# Side-chain replacements in a nanobody against STH1710

The target is the UPF0342 protein STH1710, from Bacillota.

Target sequence: MYDHAHSLARALKESQEYKSFQAAREKIKGKPAAEQMIADFHKRQMELQAEVLQGKELTQEQKEGLERLYNVLIQDLDIRDYLMAEQRLGTLLSDVYKIIGEAVDVDLPFTK

Starting nanobody, numbered sequentially along the chain: EVQLVESGGGLVQAGGSLRLSCVASGITINFPNAAWYRQPPGNERDWVATIMGGVTNYADSVKGRFTVSRDNAKNTLYLQMNSLEPEDTATYYCWDFFLGIWGQGTLVTVSS

This is the structural model for those sequences.
């Protein structure tokens, strides 16, 4: 079992998604303002996602506010590259997680 | 229930064009950060294109042939596919990074 888990981890580290993420992360490393903007964005998105999970509809102001936040973030090319790379890696990991969950016929809870 | 619904797939001859649509059901969003993926028969799901705010990005294999757009008045994400080739045959999925969900997919078959 653990030999296969280590092989998967190695394959993930060799992926284009991971390499692109690491390259993008290096470009924002040492830019505290950029790191803070990314952290604030993740916090805001998580807050809105939590409201949707509670069954609430997003208001027009919330939808426009999220779109405006993205438009501010993408003005910095390093932040833009980081967010795009982060999302592609996140999607890869989500696909791997789904494969595992379907194979063992269980939802793998509480990972995020 | 919140779902993503793709449409516009079908059978098309090589060199032809199709436009795929994706609409969120159960919630109105503006797709501020969304992507198209595709899964060729018997293969893994591949990234095709991303739109984040006003910026688009494409996989090398589709660049210049495919265009992502959205229509906020219709709450719809589009994938315009031109100069289609047999290797473009796949089930196409939209992904919304805020909702964190996949659609059911729409099948595109490109015949020679």
């Amino acid at each position: 079992m653990y030999d296969h888990a280590h092989s998967l981890a190695r394959a993930l580290k060799e992926s284009q998604e991971y390499k692109s993420f690491q390259a993008a992360r290096e470009k924002i490393k040492g830019k505290p303002a950029a790191e803070q903007m990314i952290a604030d964005f993740h916090k805001r998105q998580m807050e809105l996602q939590a409201e949707v999970l509670q069954g609430k509809e997003l208001t027009q102001e919330q939808k426009e506010g999220l779109e405006r936040l993205y438009n501010v973030l993408i003005q910095d090319l390093d932040i833009r590259d980081y967010l795009m790379a982060e999302q592609r890696l996140g999607t890869l990991l989500s696909d791997v997680y789904k494969i595992i969950g379907e194979a063992v016929d269980v939802d793998l809870p509480f990972t995020k | 229930e919140v779902q993503l619904v793709e449409s516009g797939g079908g059978l098309v001859q090589a060199g032809g064009s199709l436009r795929l649509s994706c609409v969120a059901s159960g919630i109105t969003i503006n797709f501020p950060n969304a992507a198209w993926y595709r899964q060729p028969p018997g293969n893994e799901r591949d990234w095709v294109a991303t739109i984040m705010g006003g910026v688009t990005n494409y996989a090398d294999s589709v660049k210049g042939r495919f265009t992502v757009s959205r229509d906020n008045a219709k709450n719809t994400l589009y994938l315009q596919m031109n100069s289609l080739e047999p290797e473009d045959t796949a089930t196409y999925y939209c992904w919304d990074f805020f909702l964190g969900i996949w659609g059911q997919g729409t099948l595109v078959t490109v015949s020679s």

All structures and binding effects here are computed predictions, and none has been tested by experiment.

## 1. I27K

The first candidate places lysine at Ile27 in the binder's CDR1, where the isoleucine rests against target Val52. Predicted binding is greatly reduced, and the starting design stays. No reliable binding arrangement emerges, plausibly because a charged side chain is a poor partner for valine.

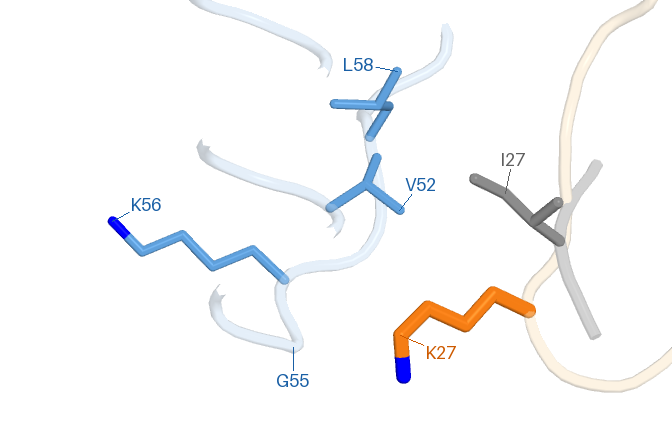
I27K near target Val52 and Leu58, with the old side chain gray, the new one orange and target residues blue. Only one of the repeated predictions is pictured each time, with dashes for its possible hydrogen bonds; some don't hold up in repeat predictions, and the text doesn't count them.

## 2. T28S and G54S

Binder Thr28 in CDR1 grazes target Lys63, while binder Gly54 in CDR2 lightly touches target Asn71 and Ile74. With serine at both positions, predicted binding improves greatly, making this the best design so far.

Ser28 hydrogen-bonds to Lys63, and Ser54 makes side-chain and backbone hydrogen bonds with Asn71. Binder Asn30 and Asn72 also gain hydrogen bonds to target Glu67, and Asn30 to the Lys63 backbone. Small hydroxyl groups seem to suit this polar surface, though the comparison cannot divide the credit between the replacements.

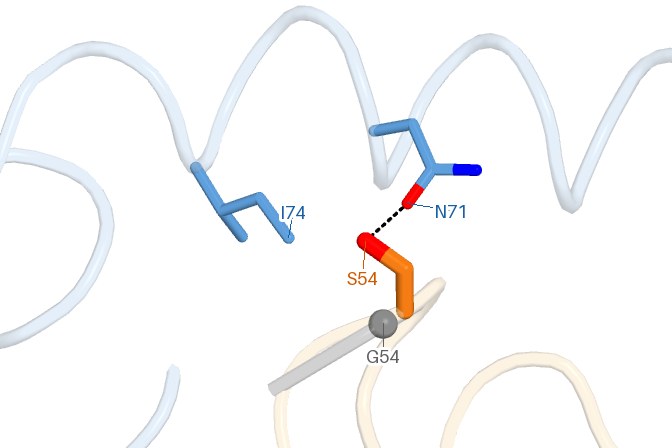
G54S beside target Asn71 and Ile74.

## 3. G100A

Alanine replaces binder Gly100, a CDR3 residue with no consistent target contact. Predicted binding is essentially unchanged, so glycine stays. The added methyl group only brushes target Lys112, probably too little contact to matter.

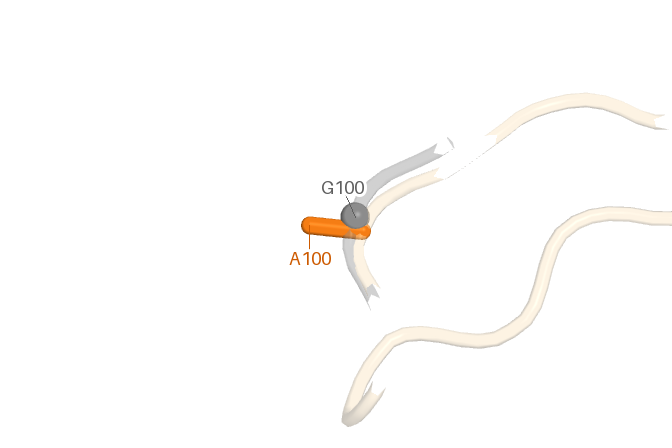
G100A, with no target residue near enough to be drawn.

## 4. S28F and N33A

Both replacements fall in CDR1, where binder Ser28 hydrogen-bonds to target Lys63 and binder Asn33 lies against target Tyr70 and hydrogen-bonds to it. The candidate is a far poorer predicted binder and is dropped. Its placement on the target is uncertain. Both side chains lose their hydrogen-bonding groups, and either loss, or the bulk of phenylalanine, could be responsible.

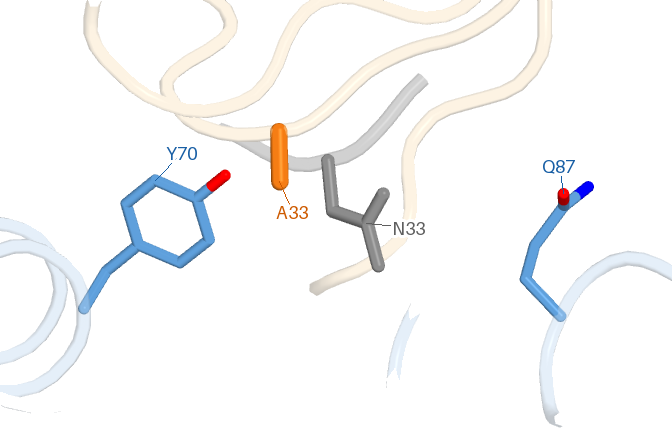
N33A beside target Tyr70 and Gln87.

## 5. S28G

This candidate removes the side chain of binder Ser28, the hydrogen-bond partner of target Lys63. Predicted binding falls sharply, and serine is retained. Gly28 still reaches Lys63 through a backbone hydrogen bond, but that appears to be no substitute for the serine contact. Glycine may also loosen the loop.

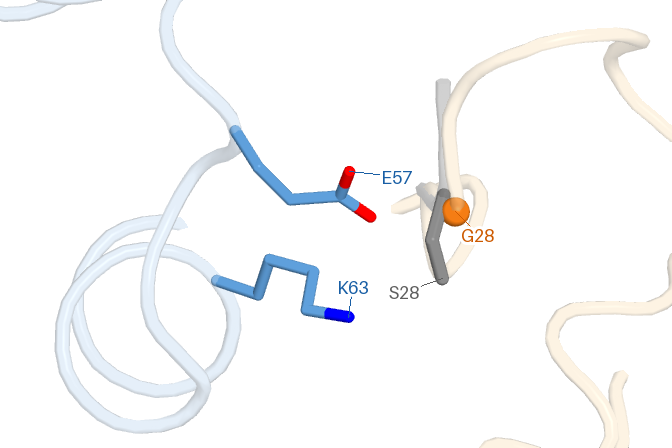
S28G near target Glu57 and Lys63.

## 6. M52I and S54V

In CDR2, binder Met52 nestles among target Tyr70, Ile74, Leu83 and Met84, and binder Ser54 hydrogen-bonds to target Asn71. Changing them to isoleucine and valine greatly reduces predicted binding, so neither is kept.

The complex cannot be modeled with confidence. Both new residues branch at the beta carbon, next to the backbone, and may crowd the loop; valine also lacks serine's hydroxyl. Their separate effects are unknown.

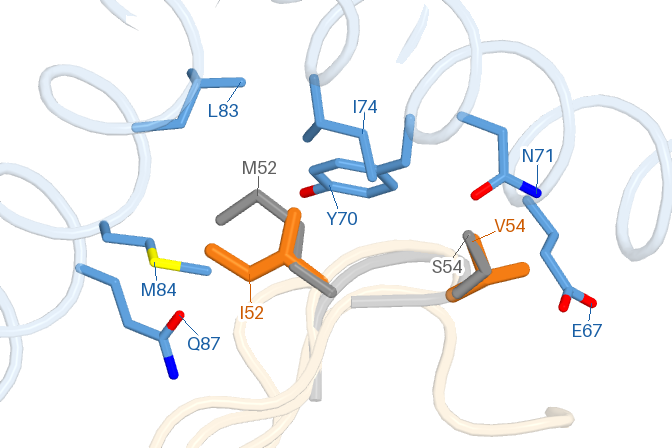
M52I and S54V laid onto the earlier design's pose, near target Tyr70, Asn71, Ile74, Leu83 and Met84.

## 7. M52L

Leucine now replaces binder Met52 against the hydrophobic patch of target Tyr70, Ile74, Leu83 and Met84. Predicted binding is about the same, and methionine stays.

Leu52 covers the same patch, as expected of a similarly sized nonpolar residue. Elsewhere, gains and losses may cancel: binder Ser28 gains a backbone hydrogen bond with target Glu57 and binder Ala34 one with target Gln87, while binder Asn30 loses its bonds to target Lys63 and Glu67.

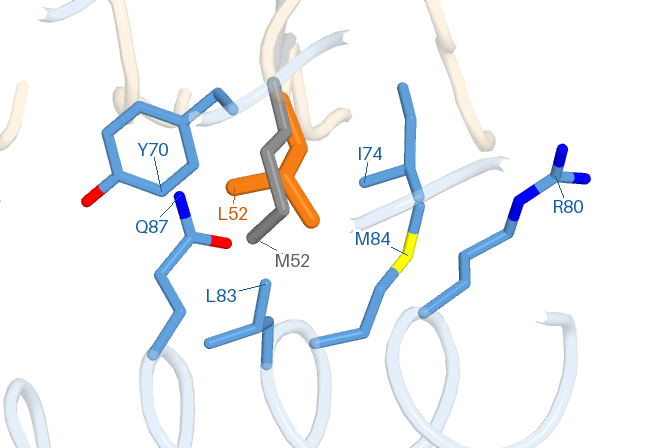
M52L among target Tyr70, Ile74, Leu83 and Met84.

## 8. S28I and A35S

Isoleucine replaces binder Ser28, which hydrogen-bonds to target Lys63, and serine replaces binder Ala35, a CDR1 residue just within reach of target Gln87. The result is a much poorer predicted binder, and both replacements are discarded. No dependable pose is found. Losing Ser28 is a reasonable suspect, given the glycine result, but A35S may contribute too.

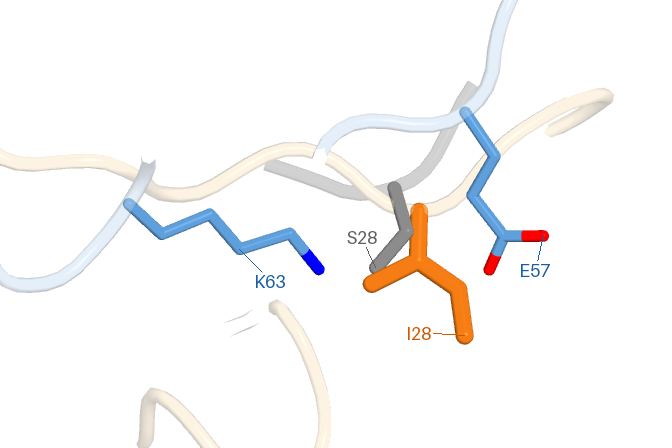
S28I near target Glu57 and Lys63.

## 9. I29T

Binder Ile29 in CDR1 makes only glancing contact with target Leu58 and Lys63. With threonine here, predicted binding is greatly reduced, so isoleucine remains. The candidate has no well-defined position on the target. Such slight contacts do not explain the loss; perhaps isoleucine supports the loop's own shape.

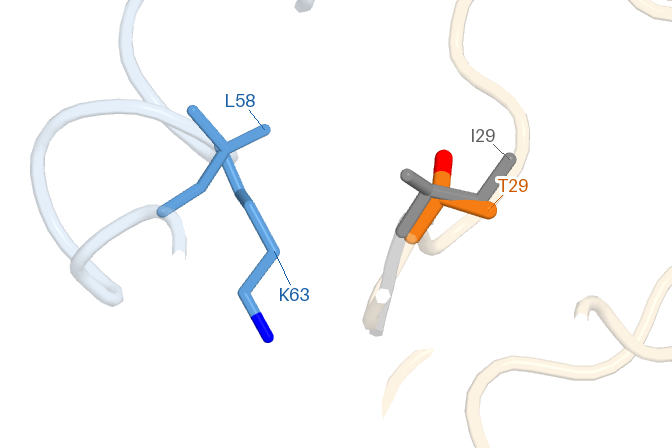
I29T laid onto the earlier design's pose, near target Leu58 and Lys63.

## 10. P32A

Alanine replaces binder Pro32, whose ring sits in CDR1 against target Leu66, Glu67 and Tyr70. Predicted binding is improved, and this candidate becomes the best design so far.

Ala32 keeps contact with Glu67 and Tyr70 but leaves Leu66. Binder Trp102, in the framework, now lies against target Asp95 and hydrogen-bonds to it, while binder Asn30 and Tyr37 lose hydrogen bonds. This mixed exchange does not clearly explain the gain. Releasing proline's backbone constraint may let the nanobody settle more comfortably.

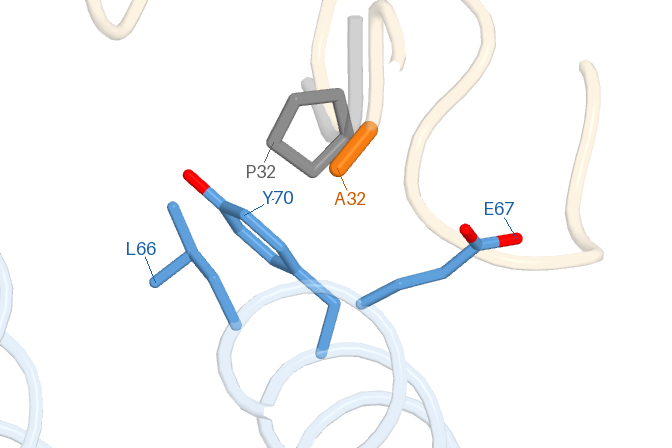
P32A beside target Leu66, Glu67 and Tyr70.

## 11. N30E and M52E

Glutamate replaces both binder Asn30, which rests against target Lys63 from CDR1, and binder Met52, on the hydrophobic patch around target Ile74. Predicted binding drops steeply, and the pair is set aside.

The nanobody shifts position. Glu52 forms a salt bridge with target Arg80 and a hydrogen bond with target Tyr70, but gives up target Ile74 and Leu83. Glu30 sits near target Glu67, a like charge, and binder Ile27 and Ser28 lose their usual contacts. Repulsion, poorer hydrophobic packing or both probably outweigh the new interactions.

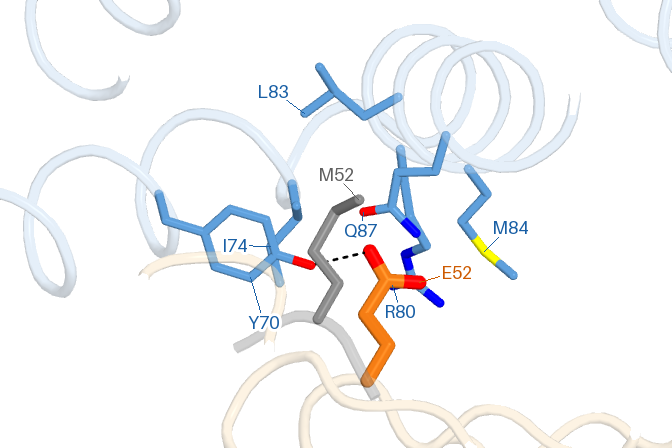
M52E near target Tyr70, Ile74, Arg80, Leu83 and Met84.

## 12. G53R

Arginine takes the place of binder Gly53, where CDR2 skims target Tyr70 and Asn71. This is a far poorer predicted binder, so glycine is kept. Modeling gives no trustworthy complex. There may be too little room beside the target helix, or the turn may need glycine's backbone freedom.

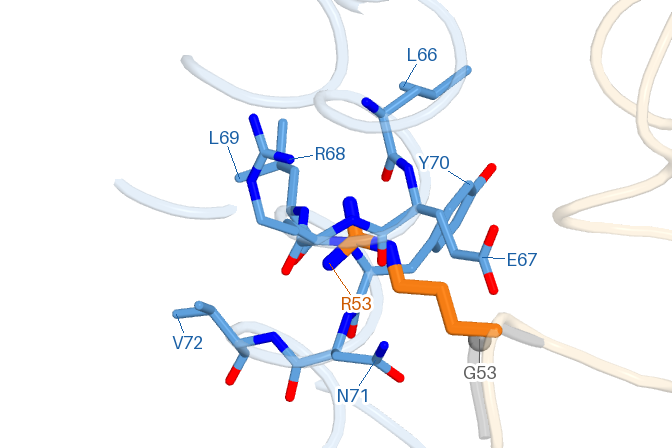
G53R laid onto the earlier design's pose, near target Glu67, Tyr70 and Asn71.

## 13. I27S

Serine replaces binder Ile27, the nonpolar partner of target Val52. Predicted binding is strongly reduced, and isoleucine stays. Ser27 makes only faint contact with target Val52 and Glu57, and binder Trp102 loses target Asp95. Together with the lysine result, this suggests that position 27 needs a substantial hydrophobic side chain.

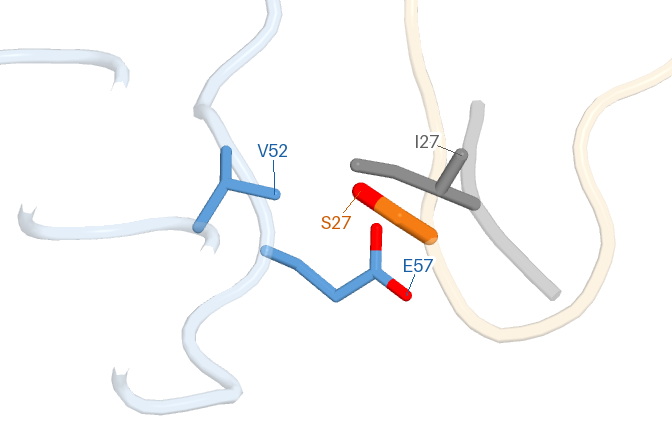
I27S near target Val52 and Glu57.

## 14. W95F

Binder Trp95 in CDR3 lies against target Thr91 and hydrogen-bonds to it. Phenylalanine leaves predicted binding roughly unchanged and is not adopted.

Phe95 preserves the packing without the hydrogen bond, suggesting that the aromatic surface matters more than the indole nitrogen. Elsewhere, binder Asn30 regains its bond to target Glu67, while binder Trp102 loses target Asp95.

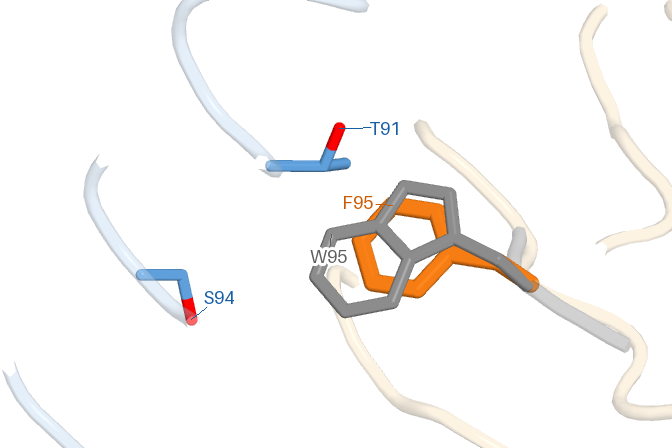
W95F beside target Thr91 and Ser94.

## 15. F98N

Asparagine replaces binder Phe98, a CDR3 residue surrounded by target Gln45, Leu48, Gln49, Val52, Leu58 and Leu66, with a backbone hydrogen bond to Gln49. Predicted binding is greatly reduced, so phenylalanine remains.

Asn98 keeps the backbone bond and adds hydrogen bonds to target Gln45 and Tyr70, but of the original packing only Leu66 survives. Polar bonds apparently cannot compensate for leaving this largely hydrophobic pocket underfilled.

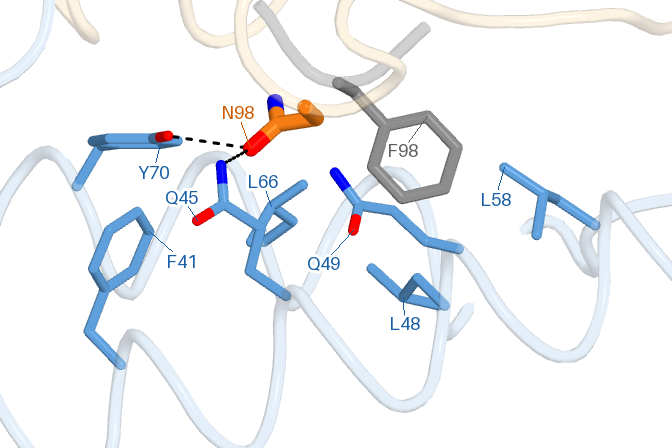
F98N near target Gln45, Leu48, Gln49, Leu58, Leu66 and Tyr70.

## 16. F98I

The next candidate puts isoleucine at binder Phe98, in the same pocket between target Gln45 and Leu66. It too is a much poorer predicted binder and is not kept.

Ile98 retains the target leucines and the backbone bond to Gln49, but loses packing against Gln45, Gln49 and Val52. Hydrophobicity alone seems insufficient: both replacements point to a need for the ring's size and shape.

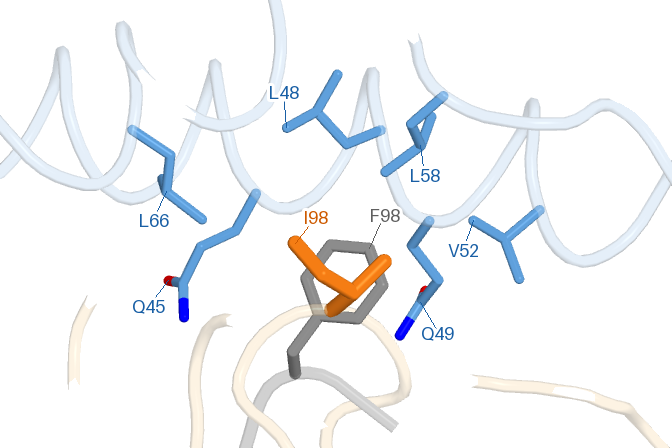
F98I among target Gln45, Leu48, Gln49, Val52, Leu58 and Leu66.

## 17. M52L

Leucine again replaces binder Met52 against target Tyr70, Ile74, Leu83 and Met84, this time in the design carrying Ala32. Predicted binding improves, giving a new best design so far.

Leu52 touches the same residues, so the benefit may lie in how the nanobody is seated. Binder Asn30 gains a hydrogen bond to target Glu67, the binder's Ala34 backbone to target Gln87, and binder Tyr37 to target Thr91. The same replacement was neutral alongside Pro32, which suggests that its value depends on the neighboring loop.

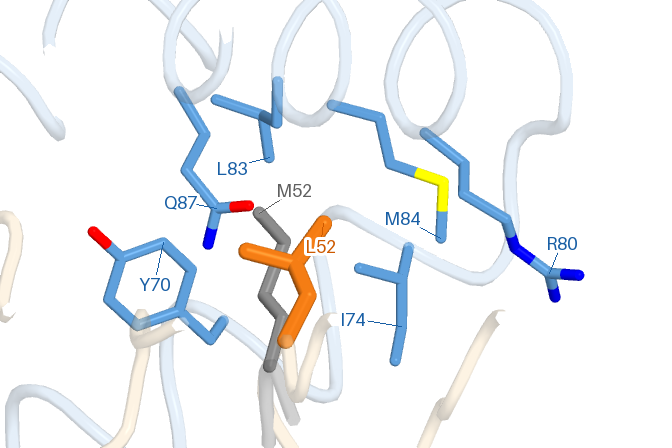
M52L beside target Tyr70, Ile74, Leu83 and Met84.

## 18. F97W

Binder Phe97 in CDR3 contacts target Gln45, Glu86 and Gln87. Enlarging it to tryptophan makes no appreciable difference to predicted binding, and phenylalanine stays. Trp97 keeps Glu86 and Gln87 but loses Gln45. Binder Trp102 gains a hydrogen bond to target Ser94, while binder Trp95 loses contact with target Gly90. The site seems to accommodate a larger ring without rewarding it.

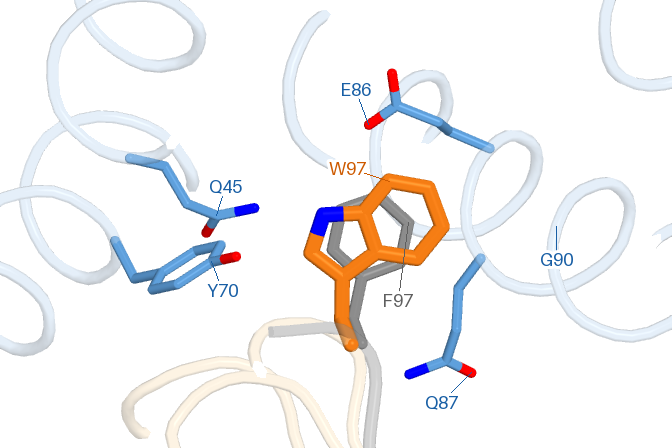
F97W near target Gln45, Glu86 and Gln87.

## 19. S28T

This replacement restores the original threonine at binder Ser28, which hydrogen-bonds to target Lys63. Predicted binding is greatly reduced, and serine is retained.

No convincing pose results. Threonine also has a hydroxyl, so its extra methyl group may disturb the loop or the approach to Lys63. This single reversal supports a role for T28S in the earlier paired gain, while leaving the contribution of G54S unresolved.

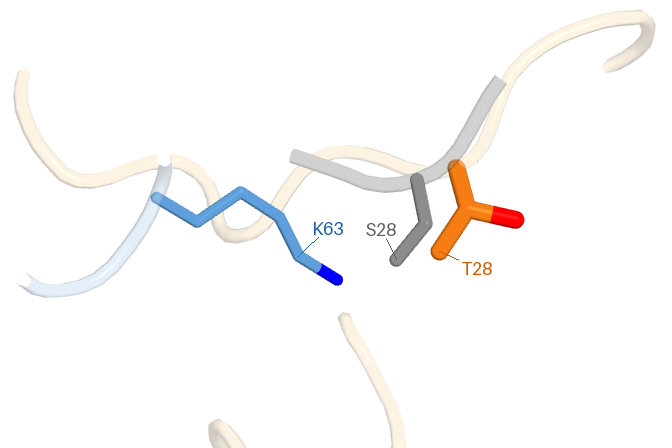
S28T laid onto the earlier design's pose, near target Lys63.

## What the predictions favor

The overall best design is candidate 17, carrying T28S, P32A, M52L and G54S. It is a far better predicted binder than the starting nanobody, and its interface is modeled with confidence.

Final sequence: EVQLVESGGGLVQAGGSLRLSCVASGISINFANAAWYRQPPGNERDWVATILGSVTNYADSVKGRFTVSRDNAKNTLYLQMNSLEPEDTATYYCWDFFLGIWGQGTLVTVSS

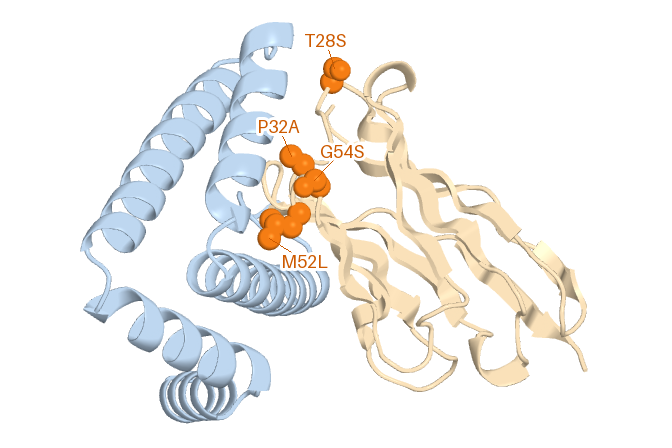
The final complex, with the target pale blue, the binder pale orange and side chains that differ from the start shown as orange spheres.

The predictions favor nonpolar side chains fitted to the target's hydrophobic patches. Binder position 98 calls for phenylalanine in the pocket lined by target Leu48, Val52, Leu58 and Leu66, with Ile27 alongside against target Val52. At binder position 52, leucine or methionine suits target Tyr70, Ile74, Leu83 and Met84, with leucine preferred once position 32 is alanine. Binder positions 95 and 97 each accept phenylalanine or tryptophan along the target helix bearing Gln87 and Thr91.

The polar contacts favor small partners: binder Ser28 for target Lys63 and, less certainly, binder Ser54 for target Asn71. Binder Asn30 and Asn33 supply hydrogen bonds to target Glu67 and Tyr70, respectively, though neither is tested alone.

The models argue against polar residues at binder position 27, smaller side chains at 98, and giving up Ser28. Binder Ile29 and Gly53 are also best preserved despite their light contacts. Glutamate at binder positions 30 and 52 is disfavored as a pair, even with the salt bridge it brings.